Interviewer: The starting design is a 63-residue minibinder against an RNA polymerase sigma-70 factor from Cytophagales, or possibly one domain of it.

The target is: MSPKSIPVQSNLNAEQKIEFLFREYYAQLCRDVNKLLRDESLSEDLVQEVFIKVWEKKNHVEVDDRFIFYLKRSCYHAALKFLSSKSYRLETETDTNVSTTDKTDDQMLATELDIKIKSAIANLPEKTQLVFTLSRYEELSYKEIALQMGLSIKAIEKHMGKALKLLKSALNEHLLSLLILSDYFL

The binder is: MSKKKKKKERKLLRKLFKLMAKIRKEYKKSKFHSEAAYEEYLEFMRKVWEKIIKKIKEVKKEN

Predicted structure:
């Protein structure tokens, strides 16, 4: 199978480039963000907001791998920023008390642990958070992350170690969730 | 340039991207995924885009 590349020619204006990027990448970006949020509607809203910001600052829009990576990074950053906001924390606490009450106690505990894990990720320092997210959810190698972020591989290893240390510390009260999280890193 | 014009533009952009996402969802739910149906879907998306972009440009020209 020949590799598929879709280079959009430079005679498209910025608006046409944004339309193309939305049409081709919106669904993928939503799926990527949803791996973190596990809320399809919220994921769509956040990705749509990223595209609005891209439109508002459209002077450097390009259809190439570098800009597509920038879109991906922007979407993850928006999702992580939302997870750390008071609005998400208030909604999550309400949903935990209301919308899942008809489930078993085990399912309620698993939902509570998932919320705690997402909150702990959102509280990571920004660069550490991005490195962790790219490694876990995009399955990028440390070498690939280093290239994309302009960091050494040793710097990436440091960020991952810091992420693990902080996540384990933040989740002390949920020892079973720490075991589950550690299995994913091994 | 003005804060009011920027707010109107943002509202139209939210409408645009939300409509495009909805149209995509409806196409994916459809069981009609022939080449002709895909081309109709793309053309409908383009028409929605052009219509709302035209409105955005008109808002920018208001004084």

How does it sit?

Designer: Two binder helices lie against a helical face of the target. On the first, L13, F17 and M20 cover a patch that includes target F22, F51, I52 and W55, while R10 and R14 pair with nearby glutamates. The second brings L42 to target R23, and W49 and I53 to target W55. All structures and binding effects here are computed, with none measured.

Interviewer: With that as the baseline, what does R10K/F17M/M20L/L42D do to complex formation?

Designer: It is predicted to be strongly disfavoured. Binder K10 loses the salt bridge to target E49, and M17 misses target I18 and I52. Binder L20 still touches target F22, and D42 gains a bridge to target R23, but the swaps' separate effects are unresolved.

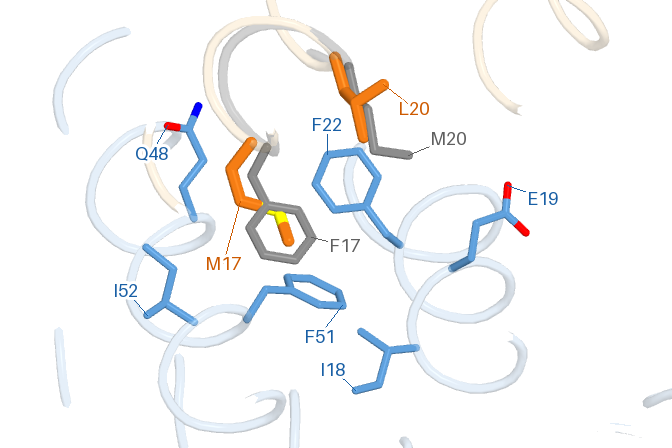
F17M and M20L, with old side chains gray and new ones orange, beside target I18, E19, F22, Q48, F51 and I52 in blue. These views use one predicted model apiece and draw its polar contacts as dashes; the description keeps to bonds found in a majority of the models.

Interviewer: Is L13N/F17H/L42I/I53E going to bind worse?

Designer: Yes, far worse in the prediction, and the candidate cannot be placed reliably. Binder L13, F17 and I53 all turn more polar, which plausibly spoils their fit around target I52 and W55.

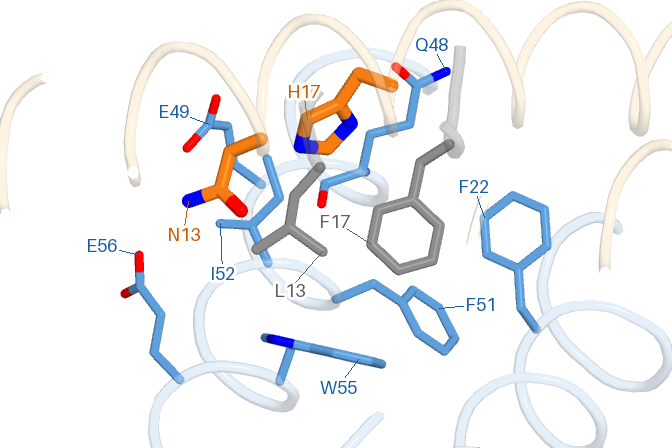
F17H and L13N laid onto the baseline pose, near target F22, F51, I52 and W55.

Interviewer: How does F17M alone change binding?

Designer: It sharply erodes predicted binding. Methionine keeps target F22, Q48, F51 and I52 but loses I18, and binder W49 loses target E15. A flexible chain probably fills this partly aromatic pocket less well than a flat ring.

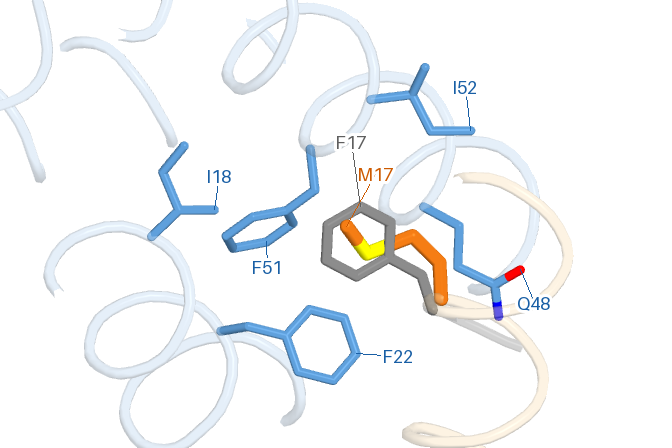
F17M among target I18, F22, Q48, F51 and I52.

Interviewer: What is the outlook for the complex with R24Q?

Designer: Its formation is predicted to be favoured, so this becomes the baseline. On the first helix, binder R24 sits near another positive charge, target R31. Neutral glutamine likely relieves that repulsion, and it hydrogen-bonds to the backbone of target R23. Binder K25 also gains a bridge to target E40 and binder M45 meets target R23, though binder K28 now approaches target R31.

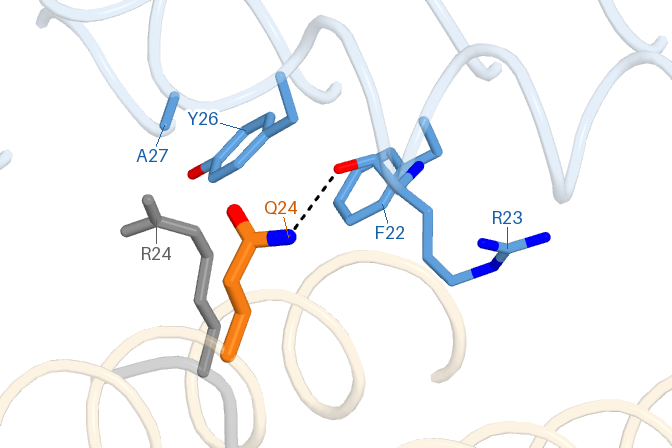
R24Q beside target F22, R23, Y26 and A27.

Interviewer: Does R10Y/F17M/Y41F/K60R bind worse than that?

Designer: Yes, it is expected to bind far worse. Binder Y10 trades bridges to target E49 and E56 for a hydrogen bond to E49. Binder F41 makes no steady contact, and R60 leaves a positive charge by target K58. F17M, already costly alone, probably contributes.

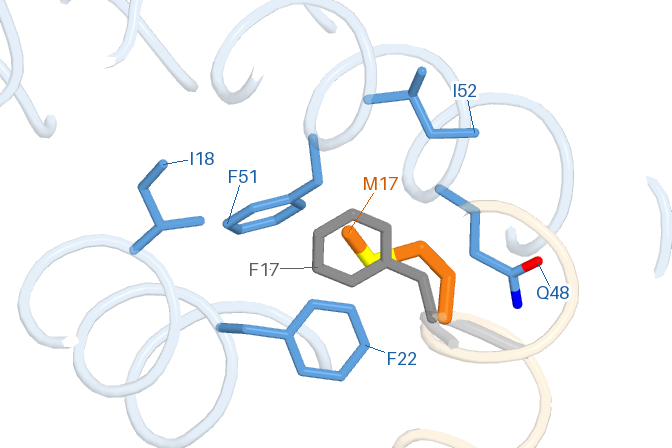
F17M with target I18, F22, Q48, F51 and I52.

Interviewer: What does L42M do?

Designer: It leaves predicted binding about as is, and is not kept. Either side chain rests against target R23 from the second helix, so the two seem interchangeable.

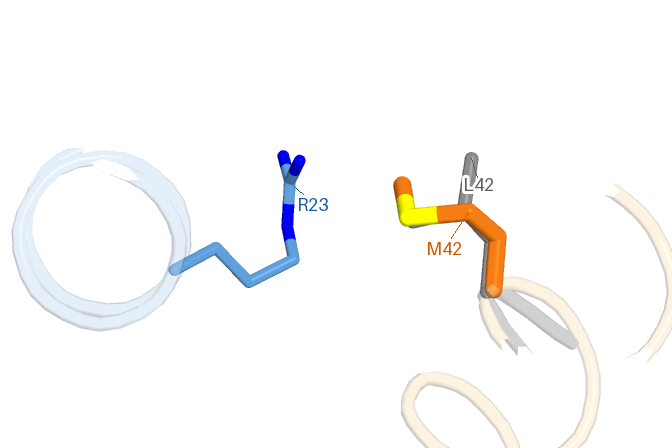
L42M next to target R23.

Interviewer: How does complex formation fare with M45F?

Designer: It is predicted to be essentially unaffected, so the baseline stands. The ring extends this second-helix contact from target R23 to E19 and F22. However, binder W49 loses target E15 and W55, and binder K25 loses target E40, perhaps cancelling the gain.

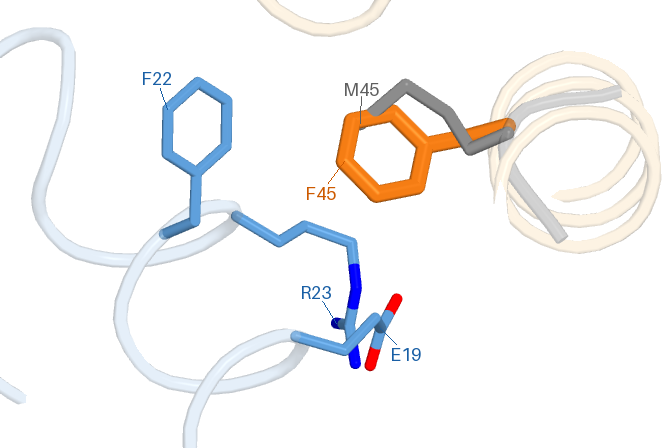
M45F with target E19, F22 and R23.

Interviewer: Is F17R going to bind worse?

Designer: Yes, far worse as modelled, with no dependable bound arrangement. The likely difficulty is burying a charge where the binder's phenylalanine meets mostly hydrophobic side chains.

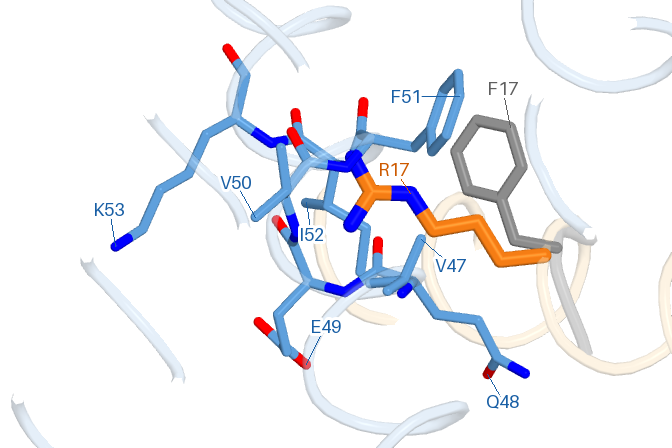
F17R laid onto the baseline pose, near target Q48, E49, F51 and I52.

Interviewer: How does Y38F/L42M/I53F/K60L change binding?

Designer: It erodes computed binding severely. Binder F38 reaches target M1, M42 stays on target R23, and L60 has no steady partner. Binder F53 touches target E15 as well as W55, while binder W49 loses both. The bulkier F53 may crowd its neighbour one helical turn away, though no candidate isolates that swap.

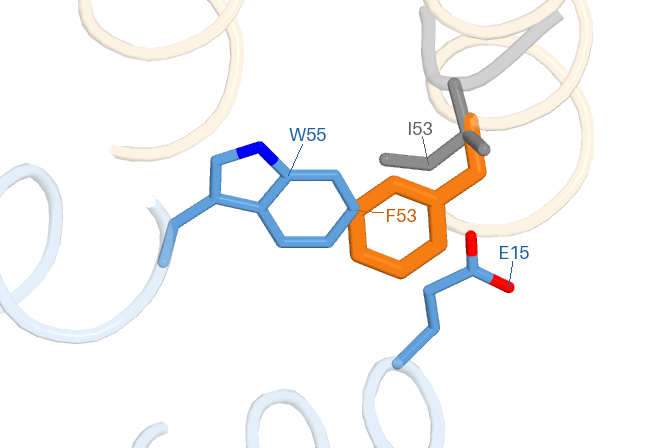
I53F beside target E15 and W55.

Interviewer: What happens to complex formation with E9Q/R14K/F17W/Q24P?

Designer: It is predicted to be heavily disfavoured. Binder K14 and W17 retain the old partners, but Q9 only grazes target W55 in place of a hydrogen bond. Binder P24 loses the bond to target R23, and K25 loses its salt bridges. Proline may distort the first helix, although any of these swaps could contribute.

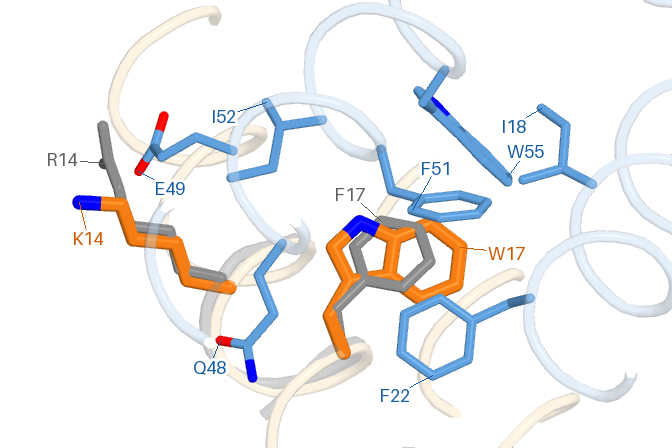
F17W and R14K near target F22, Q48, E49, F51 and I52.

Interviewer: Does A21G bind worse?

Designer: No, about equally by prediction, and it is not carried forward. The binder's alanine leans on target Y26, whereas glycine only skims Y26 and F22. That methyl group seems to add little.

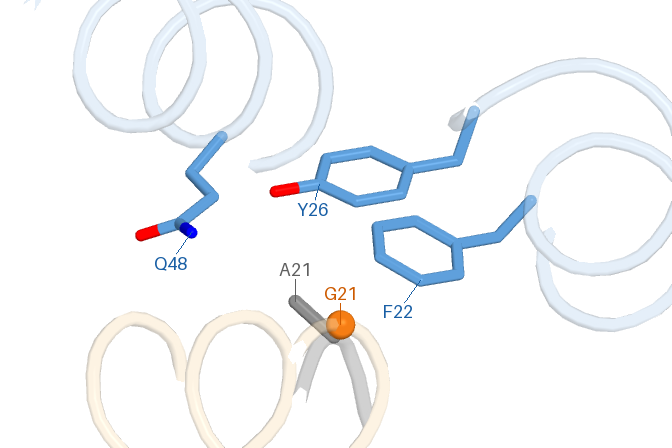
A21G near target F22, Y26 and Q48.

Interviewer: Briefly, what does W49Q do?

Designer: It erodes predicted binding. Tryptophan on the second helix spans target E15, I18, E19 and W55, while glutamine reaches only E19. Binder E9 also loses its hydrogen bond to target W55. A small polar side chain apparently cannot replace the broad ring.

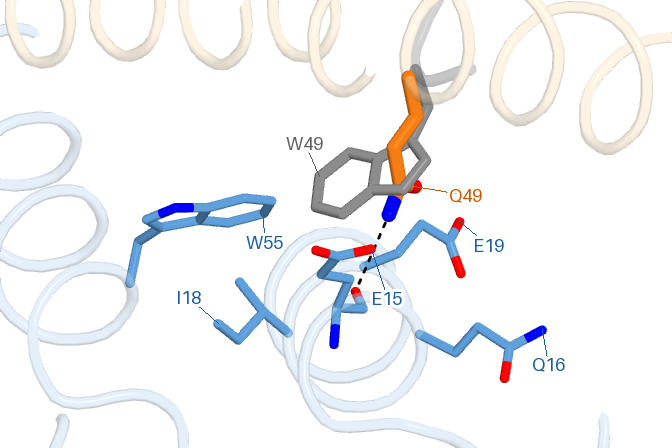
W49Q with target E15, I18, E19 and W55.

Interviewer: And the effect of W49R on complex formation?

Designer: It is predicted to be disfavoured. Arginine forms a bridge to target E19 but gives up I18 and W55. The pose shifts, and binder K57 loses its bridge to target E15. Both replacements suggest that hydrophobic coverage matters here, even between acidic residues.

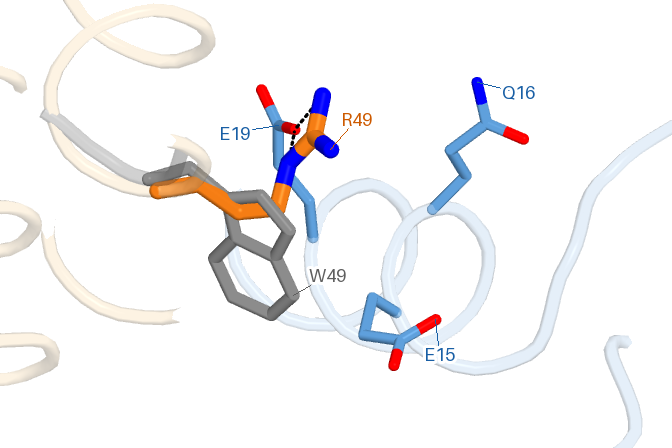
W49R, with the old binder laid onto the new pose, near target E15, Q16 and E19.

Interviewer: Is the F17I candidate going to bind worse?

Designer: Yes, it is predicted to bind far worse. Isoleucine holds target F22 and Q48 but misses I18, F51 and I52. As with methionine, being hydrophobic seems insufficient without phenylalanine's shape and reach.

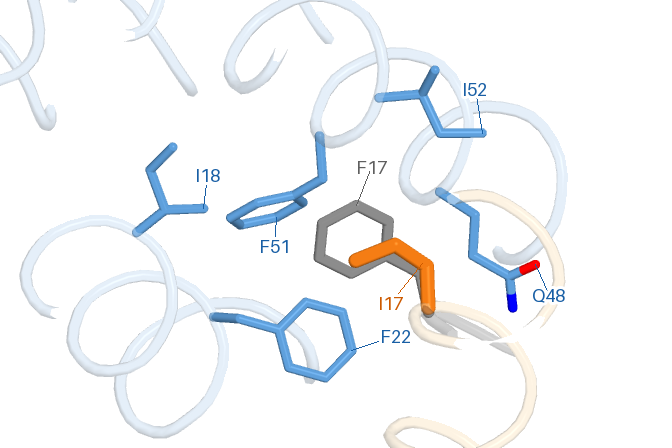
F17I among target I18, F22, Q48, F51 and I52.

Interviewer: How does M20L/K29E/M45F/K60E change binding?

Designer: It boosts predicted binding, and all four swaps enter the baseline. Near the end of the second helix, binder E60 turns a like-charge encounter with target K58 into a salt bridge. Binder F45 spreads over target E19, F22 and R23, L20 keeps target F22, and E29 has no steady contact. Binder R46 gains a bridge to target E19, although F17 loses target I18. The charge reversal is a plausible cause, since M45F alone changes little, but the credit belongs to the group.

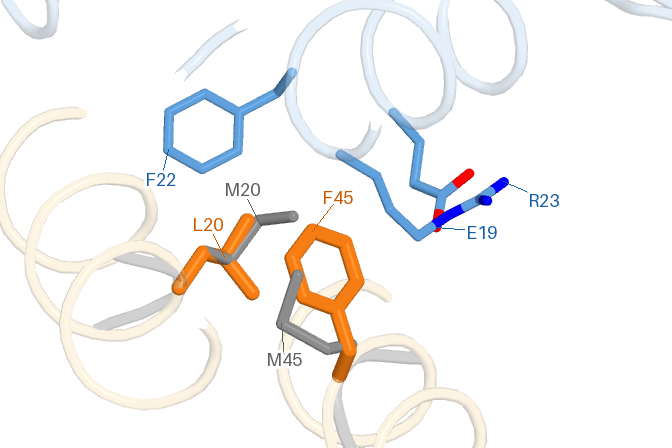
M45F and M20L beside target E19, F22 and R23.

Interviewer: What does R10K/R14Q/Y27A/I53L mean for complex formation?

Designer: It is predicted to be strongly disfavoured. Binder K10 keeps target E49 but loses E56 and I52, and binder Q14 replaces a bridge to E49 with a hydrogen bond. Binder L53 adds contact with target E15 as K57 loses its bridge there, while A27 stays off the interface. Weaker charge pairing may explain the drop.

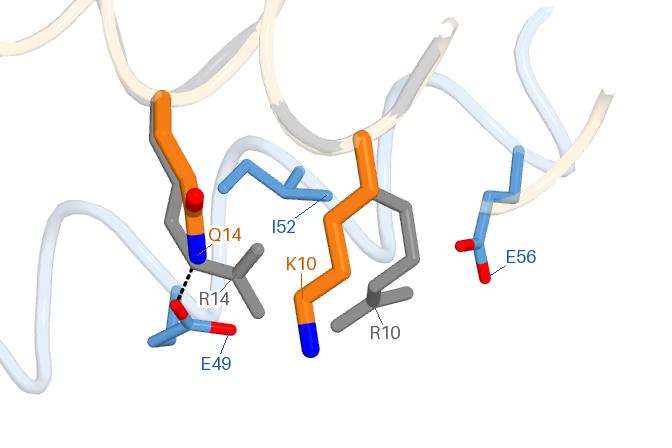
R10K and R14Q with target E49, I52 and E56.

Interviewer: Does K8E/K18R/K28L/K57R bind worse?

Designer: No, about equally as computed, so the baseline stays. Binder R57 preserves the bridge to target E15, presumably because the charge is unchanged. Binder E8 has no steady partner, and R18 and L28 merely brush the target.

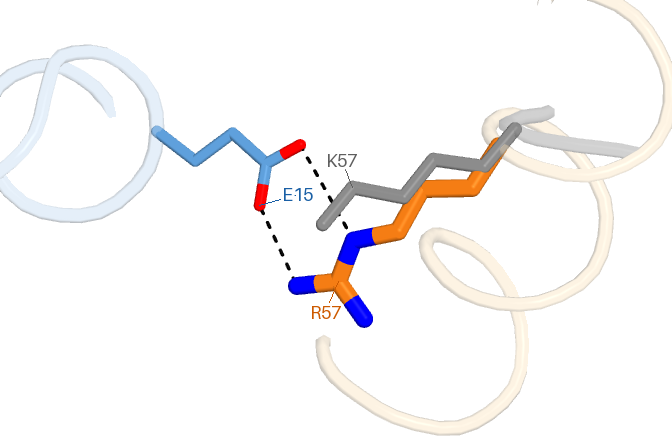
K57R next to target E15.

Interviewer: Which design comes out best overall?

Designer: The one carrying M20L/R24Q/K29E/M45F/K60E, which has a confidently modelled interface and is predicted to bind far better than the start.

Its sequence is: MSKKKKKKERKLLRKLFKLLAKIQKEYKESKFHSEAAYEEYLEFFRKVWEKIIKKIKEVEKEN

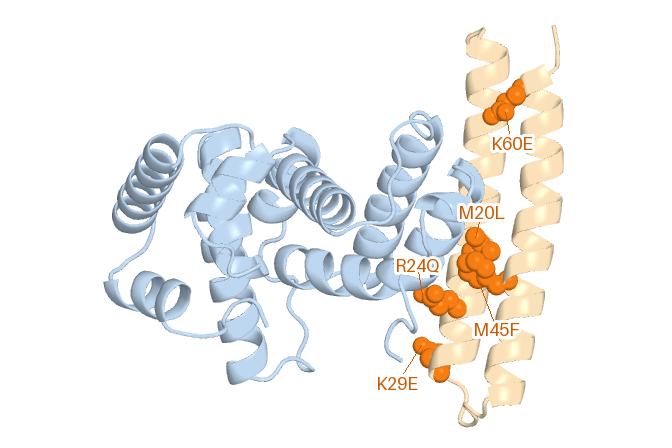
The final complex, with the target pale blue, the binder pale orange and side chains that differ from the start as orange spheres.

Interviewer: So what does this target want from a binder?

Designer: The predictions favour two aromatic anchors on the binder: F17 against target F22, Q48, F51 and I52, and W49 across target E15, I18, E19 and W55. Every candidate replacing either fares worse. Binder L13 and I53 add hydrophobic cover, and R10 and R14 meet the acidic patch of target E49 and E56, though the evidence for keeping those four comes from combined swaps.

At the edges, the predictions favour neutral glutamine at binder 24 and tolerate lysine or arginine at 57. Glutamate at 60, opposite target K58, is favoured as part of a group. Binder positions 21, 42 and 45 accept the single swaps tried. The predictions argue against aliphatic or charged residues at 17 and polar replacements at 49, and less directly against proline in the first helix or extra bulk at 53.